Biochemist: The target is an HNH nuclease domain-containing protein from Flavobacteriia, possibly just one domain of it: MKSFRNESWKAFDIVDCNFEKEEILVSNYGRVQKKKNGAEEFKLHKNGIINKFETLSYLNSKNKIRSFYVHRAIAFLFLEKKEDAKFVIHKNHDLTDNYIENLKWVNQKELTVHQLTNPERRKKLGLKTRAKLSEAKVKVIKKKLLDPNRRTRLRIIASQFGVTTMQLYRIKSGENWGKIEI

The starting design is a 92-residue minibinder: NAQKEDEEIDKIWEEIDKLLIELRKLAKKLQAVGSSGSSKAKKIKKQIKKTIKKLLKKLMKVSSMQSGDEVDYSNFTVDESMRAELLDIIMN

Backbone model:
């Protein structure tokens, strides 16, 4: 079995596992290894898919087969969890990318916003991908918007910076980023 | 089975997409009316709130399916900040 760069493994012990029957390891890349009782070495296992998410299978204390989401297992084992966070998101919206840097604990509100800002979903609605604004980018935008000699139409400025005309109105009015001075 | 669950979640997302399109149309109608206090504007705002409520109920359902744990929906509330954020997302 070939290791990935900086791959680390932790025991899957989050739920009621039957440790007399098997041992399960989960990596920070989303790979799963199992060793059955009496076997000499761990073997890599193929992850399942439920609700479009990758899953691992395990035996519980009653010897029943159960499934657990791999992204949640990684988040429990490798990531710090804030008290109000109940969900784990894939930052890039690729549900098969379980590398720890692509995962984050979020609450219900954050999950909802993340789901609705998915580029594929916005494309279905005929919306542009929302660009992340920075302080430097907003400063340049504010200089253009507040220039009394400006002749460039707002739609053109919005296109240049990958934002909407509504975002520009909010920046100009100070509702968003109002504390940035030019 | 896994195939049936995937089909159900896809169907819920289709319903969500329809509600998002409806919500965007309502928001555009509200912008076109021009007066925030008019009887027409009040009717559109009421329809928007109703559509947002339906949307969020379906989003709660898919969120439950994605968590893998039992989620208590009684504490999920829709405040003015969340409604404003949703409208911003679908309009911009």
């Amino acid at each position: 079995m070939k290791s990935f760069r900086n791959e680390s493994w932790k025991a899957f012990d989050i739920v009621d596992c039957n440790f007399e029957k098997e041992e399960i390891l989960v990596s920070n890349y989303g790979r799963v290894q199992k060793k059955k009782n009496g076997a000499e070495e761990f073997k890599l296992h193929k992850n399942g898919i439920i609700n479009k998410f990758e899953t691992l299978s395990y035996l519980n204390s009653k010897n029943k087969i159960r499934s657990f989401y791999v992204h949640r297992a990684i988040a429990f084992l490798f990531l710090e969890k804030k008290e109000d966070a109940k969900f784990v998101i894939h930052k890039n919206h690729d549900l098969t990318d379980n590398y720890i840097e692509n995962l984050k604990w979020v609450n219900q509100k954050e999950l909802t916003v993340h789901q609705l800002t998915n580029p594929e979903r916005r494309k279905k609605l005929g919306l542009k991908t929302r660009a992340k604004l920075s302080e430097a980018k907003v400063k340049v935008i504010k200089k253009k918007l507040l220039d009394p000699n400006r002749r460039t139409r707002l739609r053109i400025i919005a296109s240049q910076f990958g934002v909407t005309t509504m975002q520009l109105y909010r920046i100009k009015s100070g509702e968003n980023w109002g504390k940035i001075e030019i | 089975n896994a195939q049936k669950e995937d089909e159900e979640i896809d169907k819920i997302w289709e319903e969500i997409d329809k509600l998002l399109i409806e919500l965007r149309k309502l928001a555009k109608k509200l912008q076109a009316v021009g007066s925030s206090g008019s009887s027409k504007a009040k009717k559109i705002k009421k329809q928007i709130k109703k559509t947002i409520k339906k949307l969020l109920k379906k989003l709660m359902k898919v969120s439950s399916m994605q968590s893998g744990d039992e989620v208590d929906y009684s504490n999920f509330t829709v405040d003015e900040s969340m409604r404003a954020e949703l409208l911003d997302i679908i309009m911009n």

How does it sit?

Structural biologist: Every structure and effect here is a computed prediction, with nothing measured in a lab. The binder's first helix lays Trp13 against the target's Gln115 and Arg121, while Asp17 pairs with target Arg121 and Lys124. The second helix meets the target around Phe87 and Gln108, and the third rests Ile89 on target Val113, Leu116 and Thr117. This design is our template until a variant improves on it.

Biochemist: What does p.Gly68Ile/p.Asn92Leu do?

Structural biologist: The predicted effect is strongly negative. In a binder loop, Ile68 gains packing against target Phe68 and Tyr69, but neighbouring binder Ser67 loses its contacts with target Arg72 and Phe87. At the binder's tail, Leu92 leans on target Arg130, giving up hydrogen bonds to Arg122 and Thr164. Either mutation could be responsible.

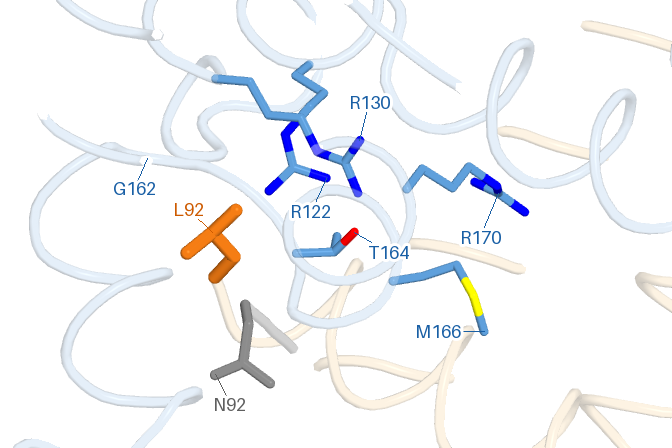
The p.Asn92Leu site, with the old side chain gray, the new one orange, and target residues including Arg122, Arg130 and Thr164 blue. These views use one predicted model apiece and draw its polar contacts as dashes; the description keeps to bonds found in a majority of the models.

Biochemist: And p.Met82Tyr, in the third helix?

Structural biologist: Its predicted effect is positive, so it becomes the template. Methionine lies against target Lys109 and Thr112; tyrosine keeps the Lys109 packing and hydrogen-bonds to that residue's backbone. A ring with a polar tip may suit this spot by doing both jobs. Binder Tyr73 also gains a hydrogen bond to target Gln108.

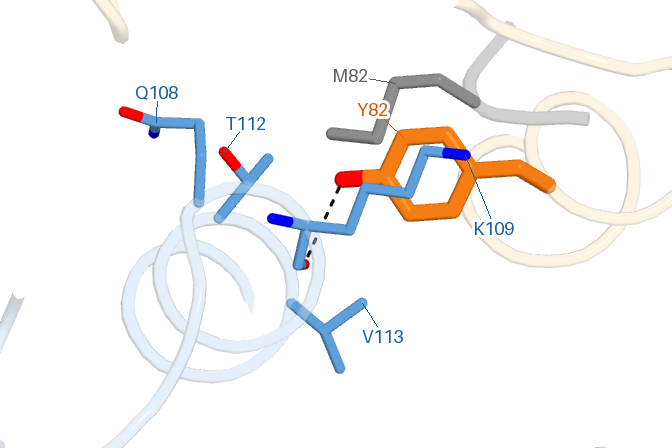
The p.Met82Tyr site with target Gln108, Lys109, Thr112 and Val113.

Biochemist: What about p.Asp88Glu/p.Asn92Asp?

Structural biologist: A large negative effect is predicted. In the third helix, Glu88 forms a salt bridge with target Arg170, while the tail's Asp92 trades a backbone hydrogen bond to target Arg122 for a salt bridge. However, the binder shifts, losing contacts with target Ile50, Asn51 and Phe87, which may outweigh the new charge pairs.

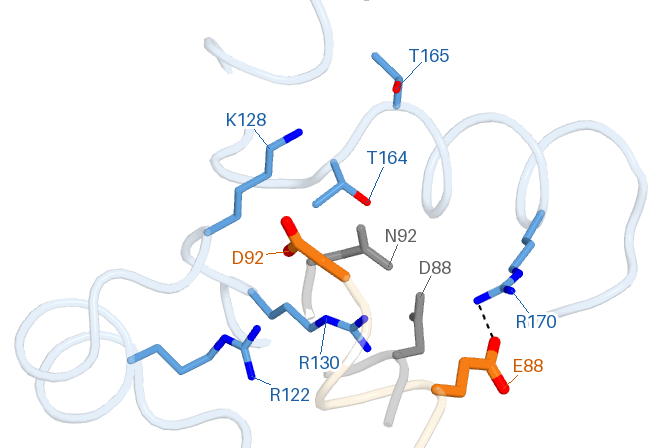
The p.Asp88Glu/p.Asn92Asp sites with target Arg122, Arg130 and Arg170.

Biochemist: How does p.Phe76Ile fare?

Structural biologist: The prediction is negative. From a binder loop, Phe76 rests against target Gln108 and Lys109, whereas isoleucine finds no lasting contact. The shorter, branched side chain probably cannot reach the surface that the ring covers.

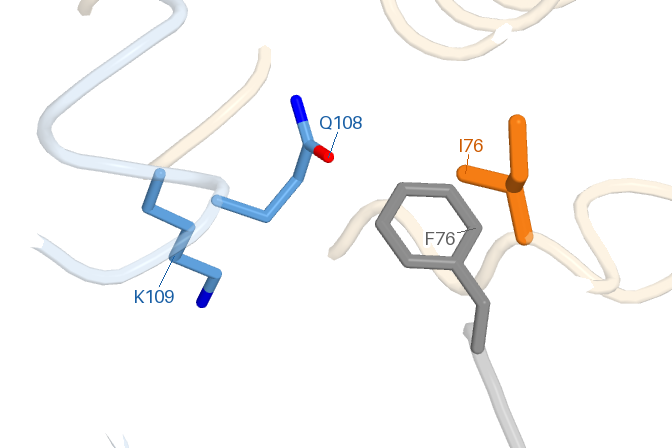
The p.Phe76Ile site with target Gln108 and Lys109.

Biochemist: And p.Asp6Asn/p.Ile89Pro?

Structural biologist: That pair has a strongly negative predicted effect. In the first helix, Asn6 preserves the hydrogen bond to the backbone of target Asn51. Pro89 retains contacts with target Leu116, Thr117 and Arg122 but loses Val113. Proline lacks the amide hydrogen a helix uses, making it the likelier cause, though no variant separates the two.

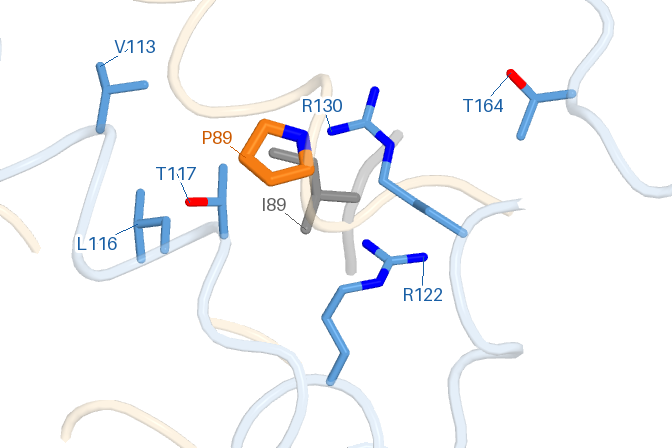
The p.Ile89Pro site with target Val113, Leu116, Thr117 and Arg122.

Biochemist: What happens with p.Arg24Ala/p.Ser63Asp?

Structural biologist: The effect is predicted to be negative. Alanine in the first helix gives up most of arginine's packing against target Leu127. In the second, Asp63 keeps serine's contacts with target Phe87 and Gln108, adding Leu111 and a hydrogen bond to Gln115. The lost packing may matter, or a charge may sit poorly beside those nonpolar residues.

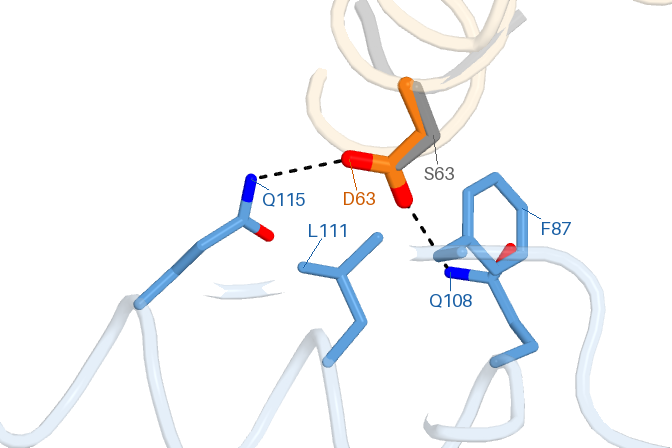
The p.Ser63Asp site with target Phe87, Gln108, Leu111 and Gln115.

Biochemist: What about p.Ile9Phe/p.Leu59Asp?

Structural biologist: The predicted effect is positive, and both mutations join Tyr82 in the template. In the first helix, Phe9 lies against target Asn51, as isoleucine does. In the second, Leu59 only grazes the target, but Asp59 hydrogen-bonds to its Gln108 and Thr112. Their amide and hydroxyl groups plausibly prefer a carboxylate partner, although neither mutation can take the credit alone.

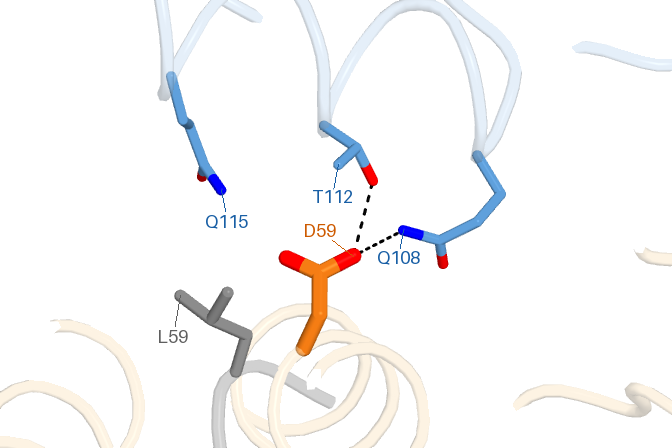
The p.Leu59Asp site with target Gln108, Thr112 and Gln115.

Biochemist: And p.Leu87Met/p.Met91Ser?

Structural biologist: The prediction is neutral, so the template stays. Both original third-helix residues touch target Trp177, and neither replacement holds a contact. That packing may be dispensable, or offset by first-helix gains at target Ile50 and Leu125.

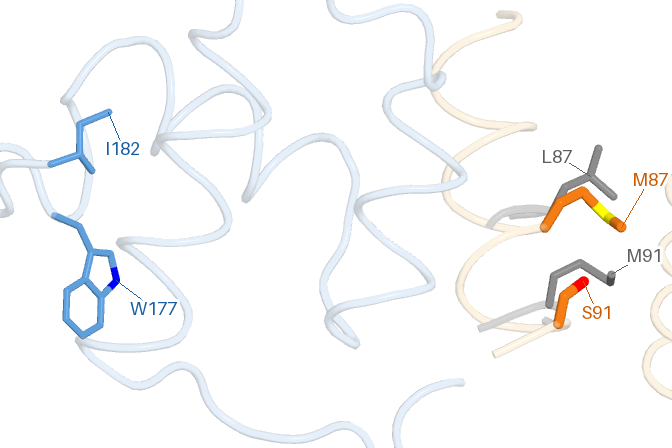
The p.Leu87Met/p.Met91Ser sites with target Trp177 and Ile182.

Biochemist: What does p.Ala27Tyr do?

Structural biologist: Essentially no change is predicted. Ala27, in the first helix, just brushes target Trp177, and tyrosine settles on no target residue, so its bulk seems to go unused.

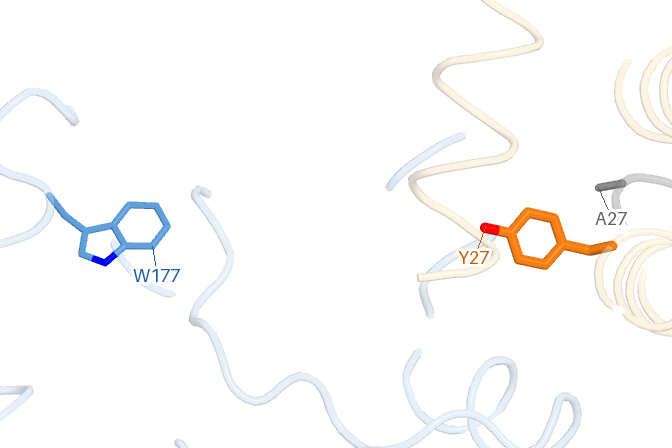
The p.Ala27Tyr site with target Trp177.

Biochemist: How about p.Lys49Met?

Structural biologist: Its predicted effect is neutral too. Lys49, in the second helix, lies against target Ile182. Methionine loses that contact, which suggests it contributes little.

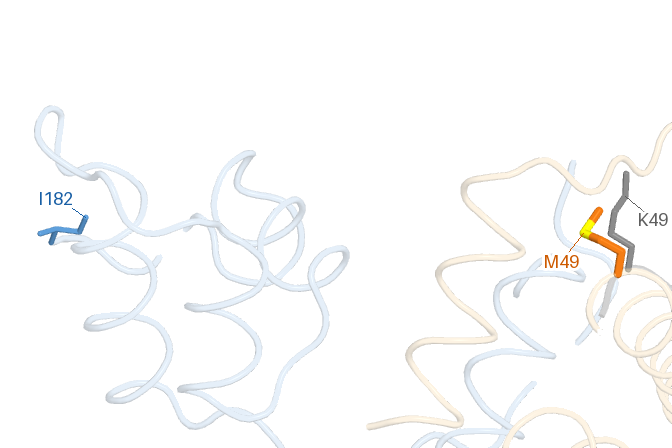
The p.Lys49Met site with target Ile182.

Biochemist: And p.Lys45Gly/p.Ile90Leu?

Structural biologist: This variant comes out about level with the template. Glycine in the second helix removes a glancing contact with target Ile180 and Glu181, while Leu90 in the third sits more fully against target Leu127. Both changes may be minor, or they may cancel.

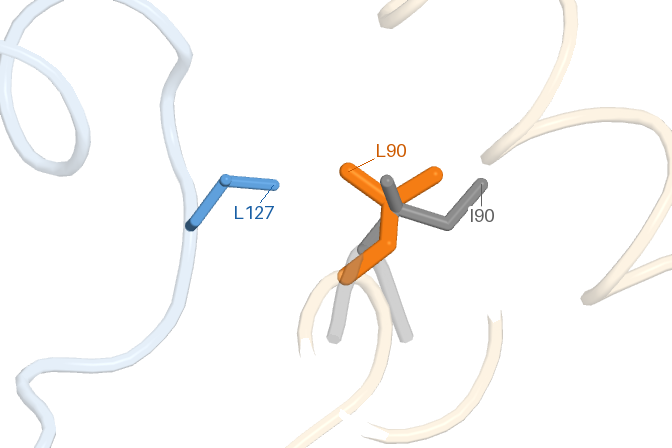
The p.Ile90Leu site with target Leu127.

Biochemist: What comes of p.Phe9Tyr/p.Ser63Asp?

Structural biologist: Here the predicted effect is negative. Binder Tyr9 still meets target Asn51. Asp63 keeps target Phe87 and Gln108 and adds Leu111, which binder Gln66 no longer touches. Both variants containing Asp63 fare worse, suggesting a cost to burying charge here, but each carries a second mutation.

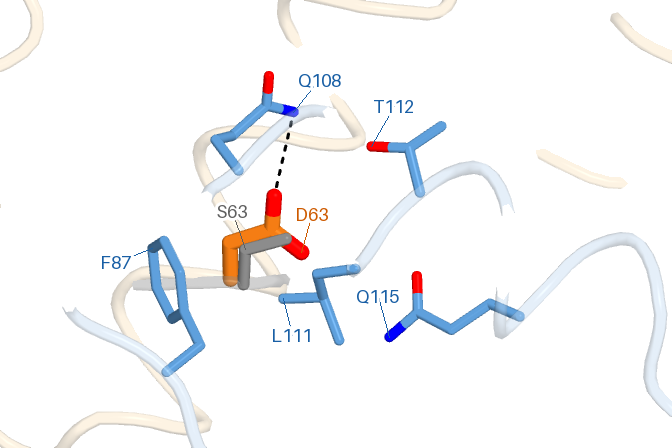
The p.Ser63Asp site with target Phe87, Gln108, Leu111, Thr112 and Gln115.

Biochemist: What about p.Ser36Arg?

Structural biologist: A neutral effect is predicted. Neither serine nor arginine engages the target consistently from this binder loop, so the added charge apparently has little to act on.

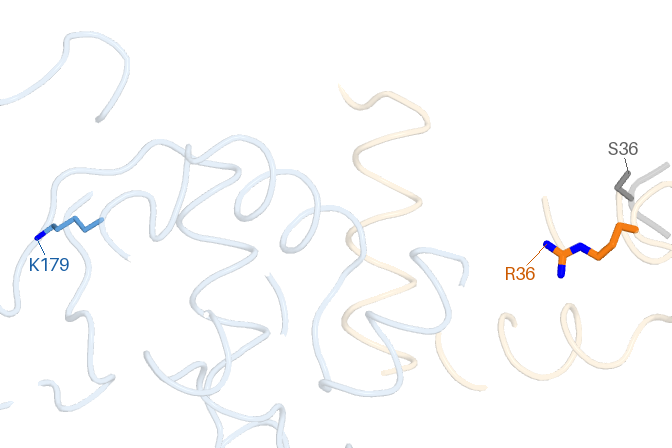
The p.Ser36Arg site with target Lys179.

Biochemist: And p.Gln31Glu?

Structural biologist: The prediction hardly moves. Gln31, in the first helix, rests on target Trp177 and glutamate lets go, again suggesting that this tryptophan matters little.

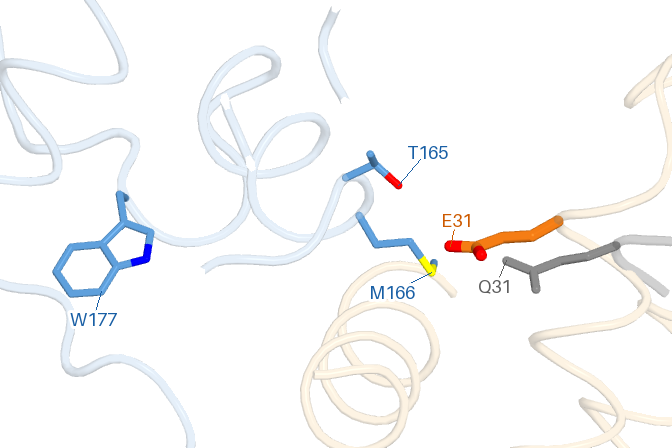
The p.Gln31Glu site with target Thr165, Met166 and Trp177.

Biochemist: How does p.Ala27Phe fare?

Structural biologist: The predicted effect is neutral. Binder Phe27 reaches target Ile180, where alanine only skims Trp177. Neither aromatic residue at this position helps, so an extra contact here seems to be worth little.

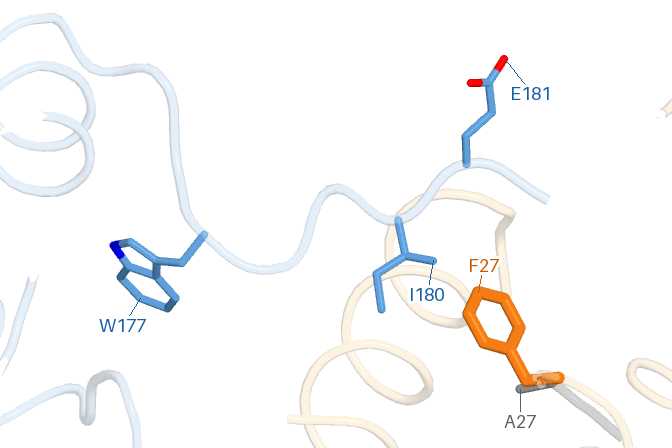
The p.Ala27Phe site with target Trp177, Ile180 and Glu181.

Biochemist: Which design is best overall?

Structural biologist: The template carrying p.Ile9Phe/p.Leu59Asp/p.Met82Tyr. Relative to the start, the predicted effect is strongly positive, and the interface is modelled with confidence.

Its sequence is: NAQKEDEEFDKIWEEIDKLLIELRKLAKKLQAVGSSGSSKAKKIKKQIKKTIKKLLKKDMKVSSMQSGDEVDYSNFTVDESYRAELLDIIMN

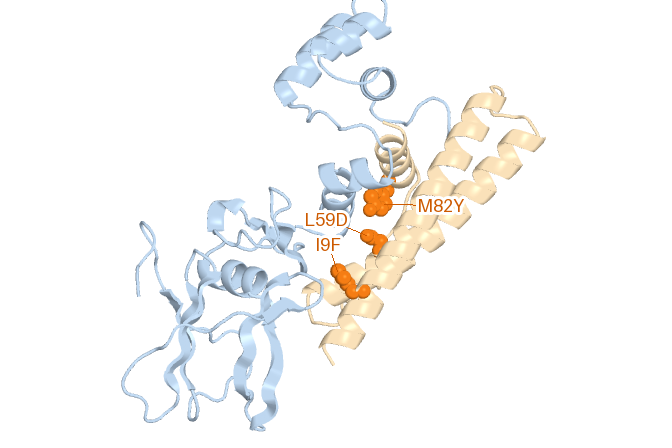
The whole final complex, with the target pale blue, the binder pale orange and the side chains of p.Ile9Phe/p.Leu59Asp/p.Met82Tyr as orange spheres.

Biochemist: So what does this target want from a binder?

Structural biologist: The predictions favor a close match to the target helix bearing Gln108, Lys109 and Thr112. The clearest evidence, from single mutations, supports aromatic residues at binder positions 76 and 82: phenylalanine and tyrosine respectively. In the final model Tyr82 still lies against target Lys109 but lacks the backbone hydrogen bond, so the ring may be what counts. A hydrogen-bond acceptor, Asp59, is favored together with Phe9, which faces target Asn51.

Around these, the modelled interface keeps binder Trp13 on target Gln115 and Arg121, and nonpolar Leu20 and Ile89 on target Leu116. The binder's acidic Asp10 pairs with target Lys52, and Asp17 with target Arg121 and Lys124. Of these positions, only 89 is varied.

The predictions argue against shrinking Phe76 to isoleucine. Less certainly, because the mutations come in pairs, they also disfavor aspartate at binder position 63, proline at 89 and replacing Asn92. Adding or removing contacts around the target's Trp177 to Ile182 makes little predicted difference, and new salt bridges are no assurance of improvement when the binder shifts and loses contacts elsewhere.